# Reviewing a nanobody against an Omp19 domain protein

The surface this nanobody covers is made mostly of loops, with a little strand and helix, and it mixes hydrophobic side chains, charged groups and glycines. It belongs to an alkaline proteinase inhibitor/outer membrane lipoprotein Omp19 domain-containing protein from Pseudomonadota, and the sequence shown may be a single domain. Every structure and outcome here is computed, and none comes from measurement.

Target sequence: MPTDAWVGQWNGPEGTFLKVAGSHGTYDLTLSNLDGPRSFKGTADGDTIRFERDGKPQVLRATNGEGTGMKWLADKTECLVVAPGEGFCRE

Starting nanobody: QVQLVESGGGLVRTGGSLRLSCAASGSLSSNYLFKWYRQAPGLQREWIATIYRRGSTEYASSVEGRFTGSRENEETVYLYLNNLEPEDTAVYYCEVSDLFTPDSYWGQGTQVTVSS

A model of the two together, with the target as the first chain:
Amino acid sequence: MPTDAWVGQWNGPEGTFLKVAGSHGTYDLTLSNLDGPRSFKGTADGDTIRFERDGKPQVLRATNGEGTGMKWLADKTECLVVAPGEGFCRE
Amino acid sequence: QVQLVESGGGLVRTGGSLRLSCAASGSLSSNYLFKWYRQAPGLQREWIATIYRRGSTEYASSVEGRFTGSRENEETVYLYLNNLEPEDTAVYYCEVSDLFTPDSYWGQGTQVTVSS
Repeated sequence: MPTDAWVGQWNGPEGTFLKVAGSHGTYDLTLSNLDGPRSFKGTADGDTIRFERDGKPQVLRATNGEGTGMKWLADKTECLVVAPGEGFCRE
Repeated sequence: QVQLVESGGGLVRTGGSLRLSCAASGSLSSNYLFKWYRQAPGLQREWIATIYRRGSTEYASSVEGRFTGSRENEETVYLYLNNLEPEDTAVYYCEVSDLFTPDSYWGQGTQVTVSS
């Protein structure tokens, strides 16, 4: 699964982070944003991971730092993004 | 621009309690995170609490169990200081930072003095 490569920790600004654990298209996501850390179950869908948050579908996608829309991350090259303000980078 | 004003500091005896307030004014977006810091004379500024948007709070080990952070609304947070010790004497600062740009805003600080 291409998304198995995302396993590990991805860092955002101000101590925010995303941790991806699991394998073979089934993942445990720990997402720490402005609401604090929360855990979700994710499922691979091609080159994305889908999960549910507060009854709404969410999509985790790969992008570069500029693709996050977050100036803190603009010079990073390896990032994941969920929503505005929820970008996380490795390098 | 965002301006922060801390208040509620003062002189208190060992074992006493205080409530600190941090009020933000100006255009505060929902992309800000509130934090409390303190700085004792001659020491570096120490992080003591993070208050998340939904009101949950993370604490430094030095204050956990004695201090409680809470959020009144999007623009105002509190820090309840209980069972105070002389080692808690410091200027207490509120900080707000933006997740989109590398900007942060600090208040002027409020002095807490704990007498033995």

The site takes in target Pro13 to Thr16, Leu34 to Pro37, Gly69 to Trp72, Pro84 and Gly85. Numbering runs sequentially along each chain and follows no antibody scheme. Each round applies swaps in the binding loops (CDR1, CDR2 and CDR3) to the parent sequence, meaning the best design so far. The starting nanobody has no reliably predicted position on the target.

## Round 1: S30I, Y32D, R54M, L99V

Together, S30I, Y32D, R54M and L99V come out behind in the prediction. They remove an aromatic ring from CDR1 and a positive charge from CDR2, and shorten a CDR3 side chain. Neither design docks convincingly, so contacts cannot explain the loss.

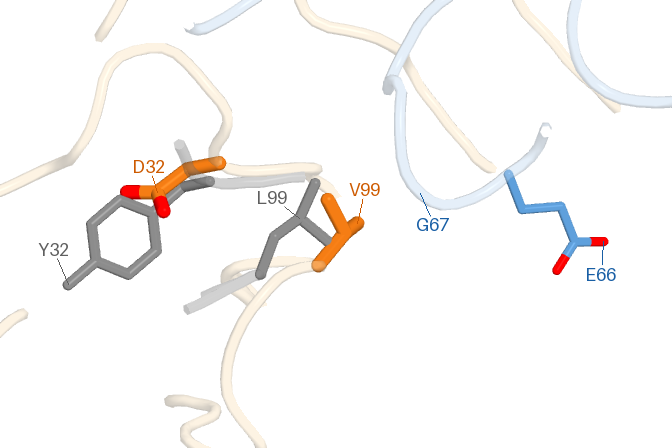
L99V and Y32D near target Glu66 and Gly67, with the old binder laid onto the new pose, old side chains in gray, new ones in orange and target residues in blue. The close-ups each come from a single predicted structure, whose polar contacts are dashed; some don't hold up in repeat predictions, and the text doesn't count them.

## Round 2: N31L, Y52F, P102V

The set N31L, Y52F and P102V is predicted to be damaging. The binder gives up an amide, a hydroxyl and a rigid proline, and its greasier loops still find no settled position.

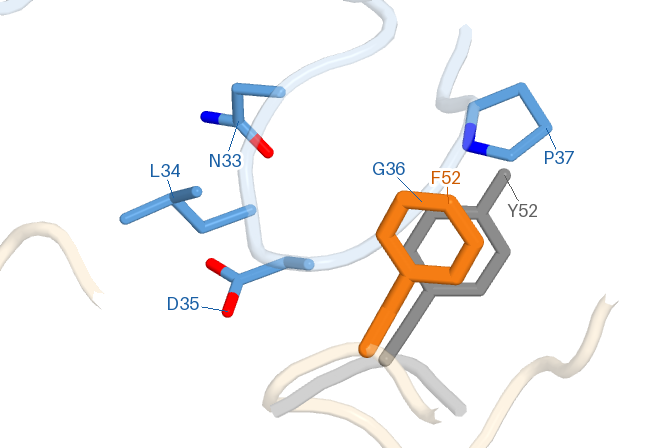
Y52F beside target Asn33 to Pro37.

## Round 3: R53Y, E95N, D98H

With R53Y, E95N and D98H, the design falls behind the parent sequence. Charged residues in CDR2 and CDR3 become largely neutral, but the docking is too uncertain to show which swap matters.

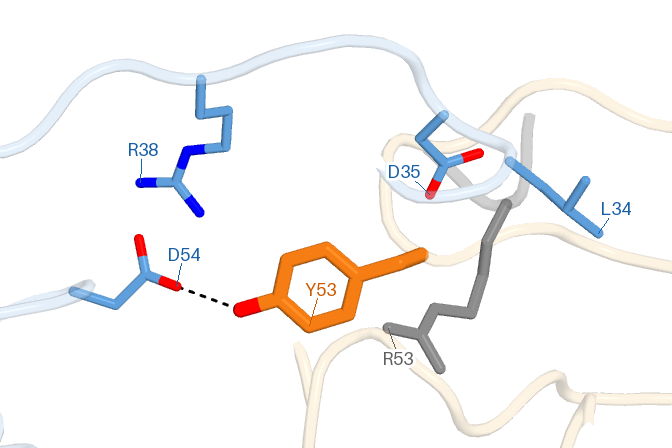
R53Y with target Leu34, Asp35, Arg38 and Asp54.

## Round 4: K35Y, Y52Q, S97H, D98N

The prediction puts K35Y, Y52Q, S97H and D98N behind as well. These swaps redistribute rings and polar groups across all three loops without producing a trustworthy interface.

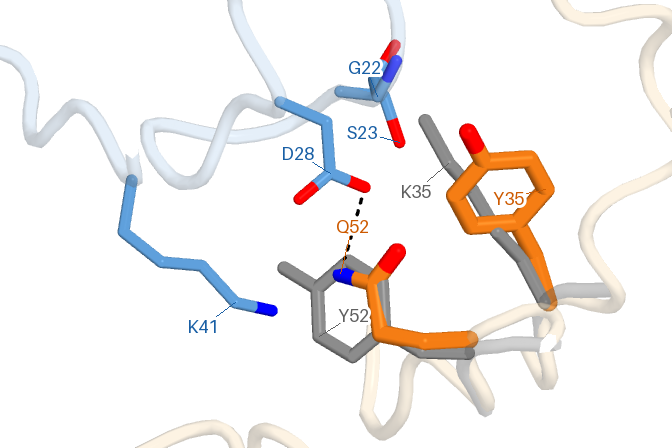
Y52Q and K35Y near target Gly22, Ser23, Asp28 and Lys41, with the old binder laid onto the new pose.

## Round 5: S30M, S97D, L99P, F100I

Combining S30M, S97D, L99P and F100I is predicted to be damaging. Proline restricts the CDR3 backbone and aspartate adds a negative charge, though with the placement unresolved neither can be blamed.

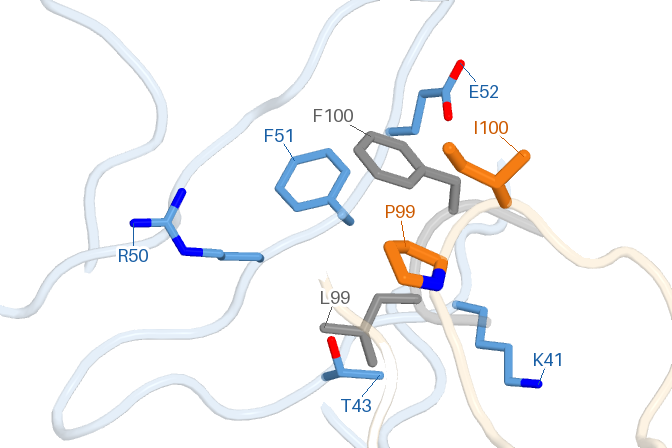
L99P and F100I near target Lys41, Thr43 and Arg50 to Glu52, with the old binder superimposed on the new pose.

## Round 6: R53V, L99P, F100W

R53V, L99P and F100W come out behind, leaving the starting nanobody as the parent sequence. A less positive CDR2 and a larger ring in CDR3 yield no dependable contacts to interpret.

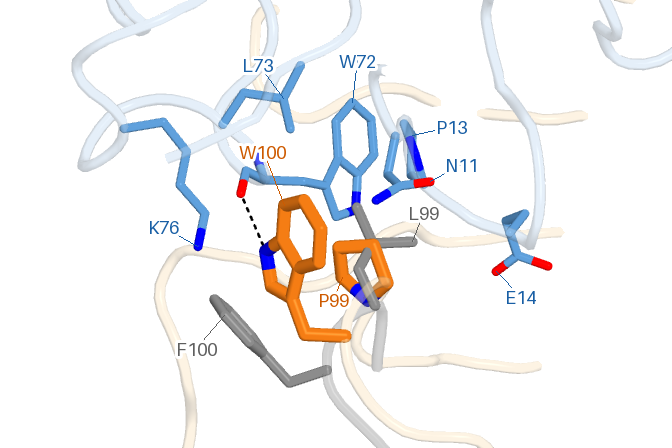
F100W and L99P near target Pro13, Glu14 and Trp72, with the old binder laid onto the new pose.

## Round 7: L33F, S56P, L99I

L33F, S56P and L99I are predicted to be advantageous, and all three enter the parent sequence. The binder now takes a defined position. Its Phe33 lies against target Glu14, Thr16, Asn33 and Leu34. Binder Ile99 nestles among target Pro13, Leu34, Met70 and Gly85, while its backbone hydrogen-bonds to target Trp72. Binder Pro56 makes no consistent contact.

A broad ring and a branched aliphatic side chain plausibly suit the hydrophobic surface around target Leu34. The proline could also help by stiffening CDR2, so credit stays with the group.

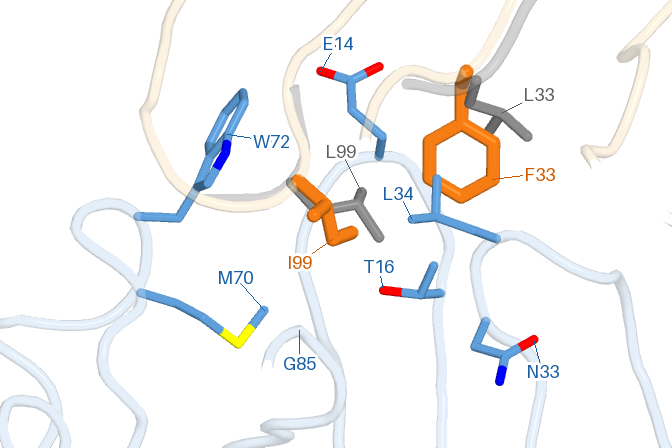
L99I and L33F among target Glu14, Thr16, Leu34, Met70 and Trp72.

## Round 8: R53S, G55Q, I99L

The variant with R53S, G55Q and I99L comes out far behind, and its placement becomes uncertain again. In the parent sequence, binder Arg53 forms a salt bridge with target Asp35 and a backbone-to-backbone hydrogen bond with target Leu34, while binder Gly55 only grazes that aspartate. Serine cannot supply the charge, and leucine branches differently from isoleucine, so either of two anchoring points may be disturbed.

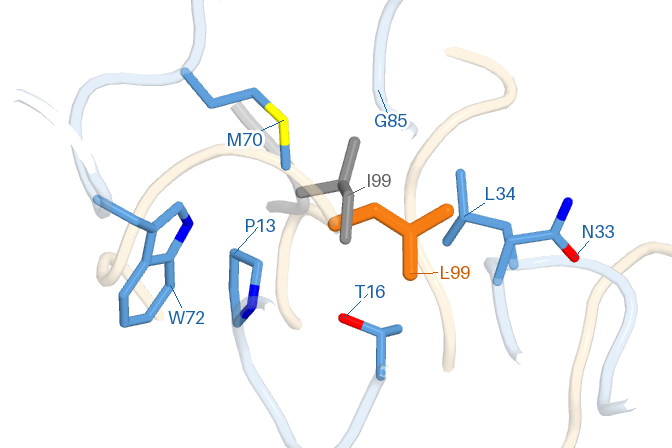
I99L near target Pro13, Leu34, Met70 and Trp72, with the variant laid onto the earlier design's pose.

## Round 9: E58K, S97R, F100V, P102A

E58K, S97R, F100V and P102A come out far ahead in the prediction and are carried forward. Binder Ser97 lay against target Glu14, whereas Arg97 rests on target Trp72. Binder Val100 keeps the backbone hydrogen bond to target Lys71 but gives up the phenylalanine's contacts with target Pro84 and Gly85. Binder Ala102 retains the proline's contact with target Trp72, though not with Lys71, and binder Lys58 comes just within reach of target Glu14 and Gly15.

Elsewhere, binder Tyr52 gains a hydrogen bond to the backbone of target Glu14, and the backbones of binder Arg54 and Gly55 pair with that of target Leu34. Binder Phe33 leaves target Thr16 and Asn33, and binder Lys35 loses a hydrogen bond to the target's Glu14 backbone. Added positive charge may suit this partly acidic site, and arginine often lies well against tryptophan, but no swap is tested alone.

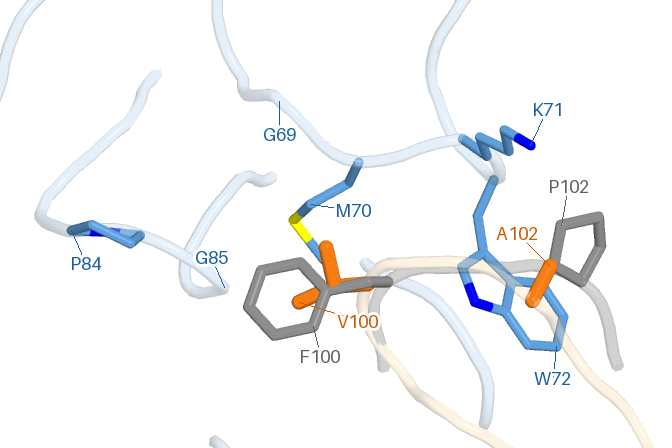
F100V and P102A beside target Gly69 to Trp72, Pro84 and Gly85.

## Round 10: N31H, Y32M

The CDR1 pair N31H and Y32M is predicted to be advantageous and joins the parent sequence. Binder Asn31 only brushed target Leu34, while His31 sits against target Pro84. Binder Met32, like the tyrosine before it, hardly reaches target Leu34.

Binder Ala102 picks up target Lys71, although backbone hydrogen bonds disappear from binder Gly55 to target Leu34 and from binder Asp98 and Ile99 to target Trp72. The new ring-against-ring contact may account for the gain, but a contribution from methionine cannot be excluded.

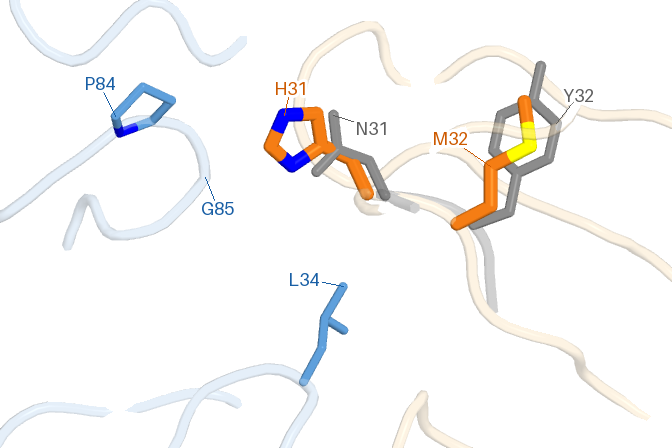
N31H and Y32M with target Leu34, Pro84 and Gly85.

## Round 11: M32Y, F33L, G55R, A102G

M32Y, F33L, G55R and A102G are predicted to be severely damaging. Binder Leu33 lacks the phenylalanine's contact with target Leu34, binder Gly102 scarcely reaches target Lys71 and Trp72, and binder Tyr32 stays marginal. Binder Arg53 also loses its hold on target Leu34.

Binder Arg55 does add hydrogen bonds to the backbone of target Gly15 and Asn33, and lies along target Leu34 to Gly36. Those gains apparently fail to make up for thinner hydrophobic packing.

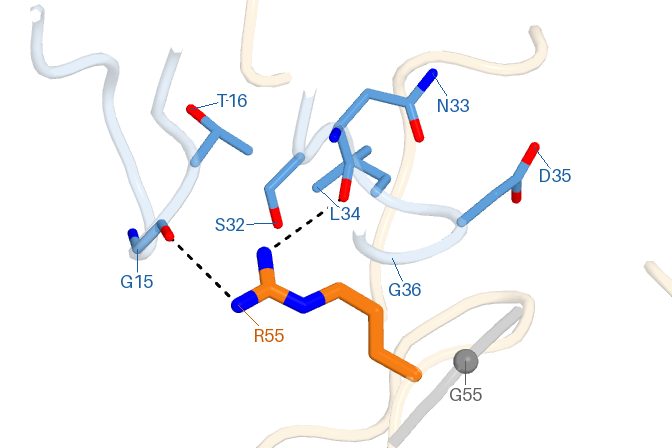
G55R among target Gly15, Thr16 and Ser32 to Gly36.

## Round 12: P56F, I99Q

The prediction places P56F with I99Q far behind. Binder Phe56 covers target Gly36 and Pro37, where proline made only glancing contact. Binder Gln99 hydrogen-bonds to target Thr16 and the Pro13 backbone, and trades the isoleucine's contact with target Trp72 for Met70. Binder His31 also slips off target Pro84. A reasonable inference is that burying a polar amide in this hydrophobic spot costs more than its hydrogen bonds return.

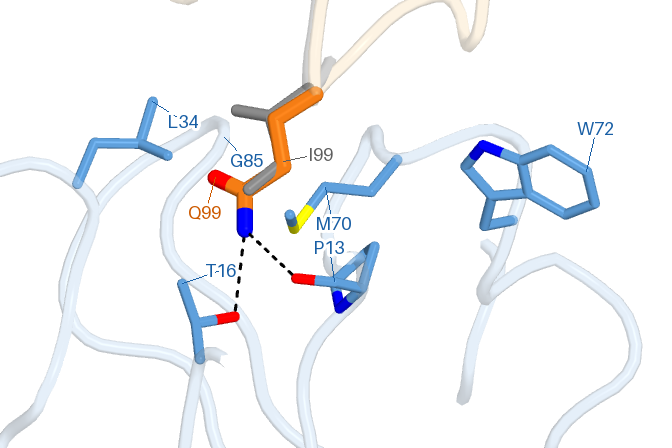
I99Q among target Pro13, Thr16, Leu34, Met70 and Trp72.

## Round 13: R53E, R97Q

R53E and R97Q are predicted to be highly damaging, and the binder no longer docks reliably. Glutamate puts a negative charge where binder Arg53 paired with target Asp35, and glutamine replaces the arginine resting on target Trp72. Charge repulsion is a likely contributor, though the two effects cannot be separated.

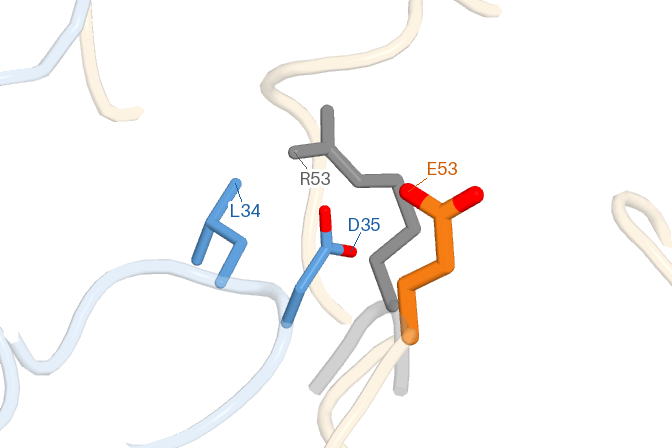
R53E beside target Leu34 and Asp35, with the variant laid onto the earlier design's pose.

## Round 14: Y52W, R53K, P56R, I99L

Y52W, R53K, P56R and I99L leave the design far behind the parent sequence. Binder Trp52 still meets target Leu34 but lacks the tyrosine's hydrogen bond to the target's Glu14 backbone. Binder Lys53 keeps the positive charge, yet loses both the salt bridge to target Asp35 and the backbone bond to target Leu34.

Binder Leu99 exchanges target Trp72 for Glu14 and Met70, and binder Arg56 merely skims target Gly36. Staying within a chemical class does not seem to be enough to preserve the fit.

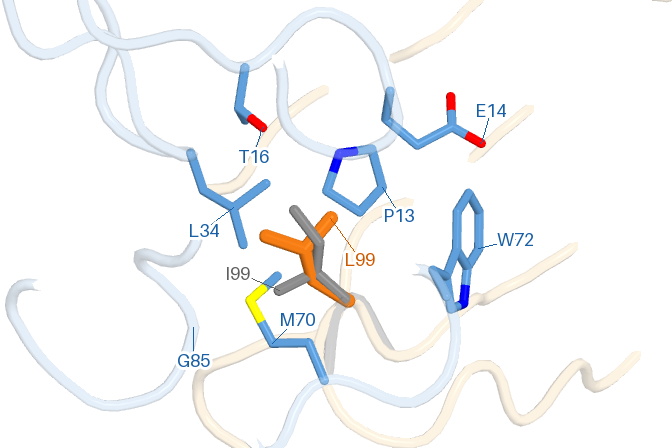
I99L with target Pro13, Glu14, Leu34, Met70 and Trp72.

## Round 15: R53Q, R97Y

Pairing R53Q with R97Y is predicted to be very damaging. Binder Gln53 preserves the backbone bond and packing with target Leu34 but cannot form the salt bridge to target Asp35. Binder Tyr97 hydrogen-bonds to target Trp72 instead of lying on it, and leans against target Glu14. Since much of the interface survives, the missing positive charges are a plausible cause.

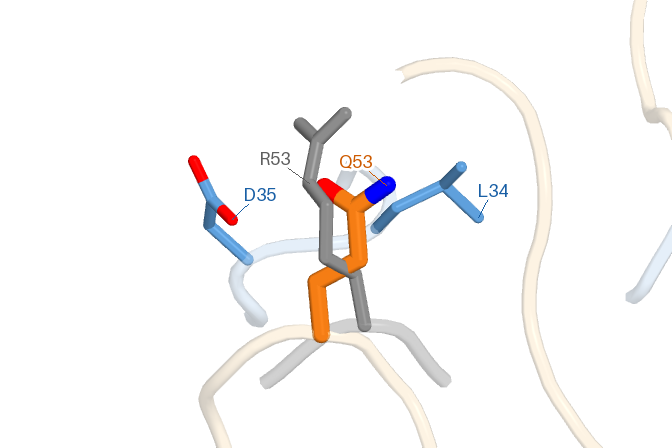
R53Q beside target Leu34 and Asp35.

## Round 16: R54L, P56L, A102F

R54L, P56L and A102F come out far behind in the prediction. Binder Leu54 stays against target Asp35 but lacks the arginine's backbone bond to target Leu34. Binder Phe102 keeps target Trp72 and loses Lys71, while binder Leu56 remains peripheral. Replacing a positive residue beside an aspartate, or crowding a spot that fits alanine, could explain the drop, but these modest contact changes do not settle it.

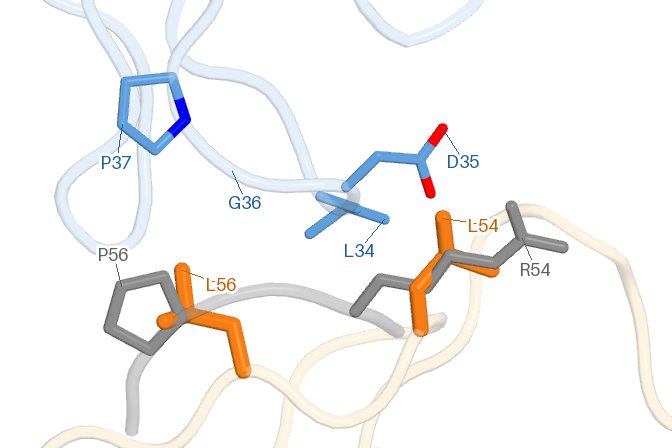
R54L and P56L along target Leu34 to Pro37.

## Round 17: M32Y, D98F

M32Y and D98F are predicted to be strongly damaging, with no dependable docking left. In the parent sequence, binder Met32 and Asp98 only brush target Leu34 and Trp72, respectively, so direct contacts do not explain the result. The aspartate may help shape CDR3.

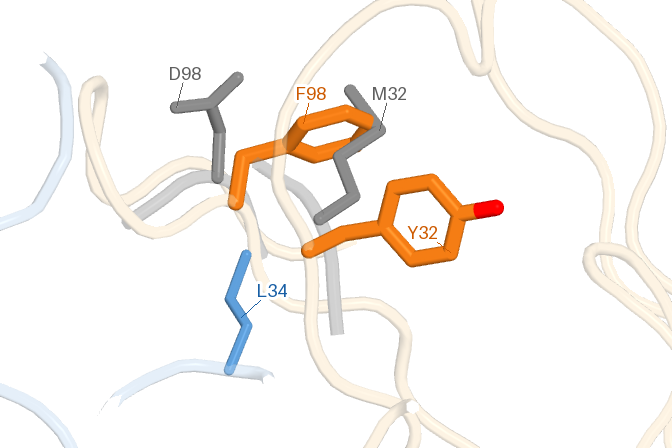
D98F and M32Y near target Leu34.

## Round 18: M32S, G55R, P56Y

M32S, G55R and P56Y are predicted to be tolerated, coming out about level, and the parent sequence is kept. Binder Tyr56 spreads over target Asp35, Gly36 and Pro37, well beyond the proline's reach. Binder Ser32 remains marginal, and binder Arg55 finds no lasting partner.

The backbone bond from binder Arg54 to target Leu34 disappears at no net cost, which suggests it is dispensable or compensated here. The result also argues against G55R alone causing the loss in round 11.

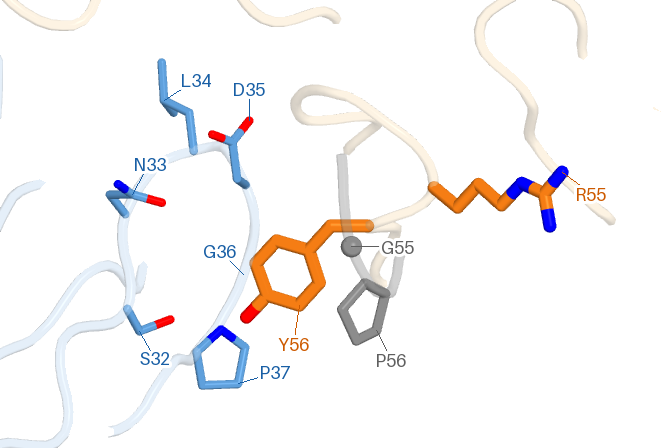
P56Y and G55R along target Ser32 to Pro37.

## The resulting design

The best design overall is the one from round 10, which comes out far ahead of the start and has a confidently predicted interface. It carries N31H, Y32M, L33F, S56P, E58K, S97R, L99I, F100V and P102A.

Final sequence: QVQLVESGGGLVRTGGSLRLSCAASGSLSSHMFFKWYRQAPGLQREWIATIYRRGPTKYASSVEGRFTGSRENEETVYLYLNNLEPEDTAVYYCEVRDIVTADSYWGQGTQVTVSS

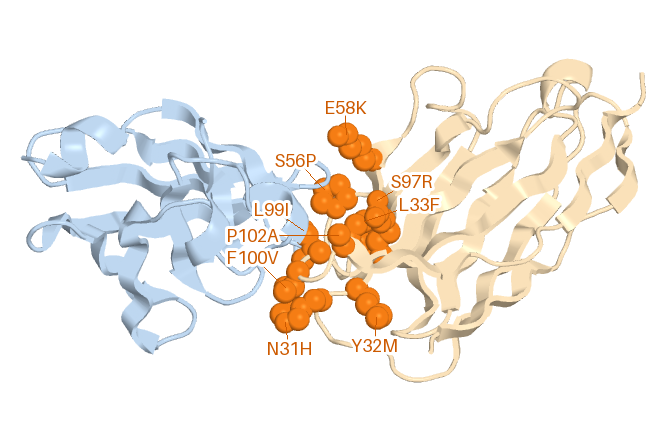
The whole final complex, with the target in pale blue, the binder in pale orange and side chains that differ from the start as orange spheres.

## What this target wants from a binder

The predictions favor hydrophobic cover around target Leu34, flanked by positive charge. Because the swaps all come in groups, each preference is an inference. The cover comes from binder Phe33, from Tyr52, which also hydrogen-bonds to the target's Glu14 backbone, and from Ile99, which spans target Pro13, Leu34 and Trp72. Binder Lys35 and Arg53 form salt bridges with target Glu14 and Asp35, respectively, and the backbones of binder Arg53 and Arg54 pair with that of target Leu34.

At the helical edge formed by target Lys71 and Trp72, the favored binder has arginine at 97, a backbone hydrogen bond from Val100 and a small alanine at 102. Binder His31 extends the interface to target Pro84. Binder positions 32, 55 and 56 appear to allow some variety, although both sets that restore Tyr32 fall far behind.

The predictions disfavor sets that replace binder Arg53, even with lysine, or that put leucine or glutamine at 99, shrink Phe33, place glycine or phenylalanine at 102, or make Arg54 or Asp98 hydrophobic. Extra hydrogen bonds are not expected to improve binding when they come at the expense of the central packing or the salt bridge to target Asp35.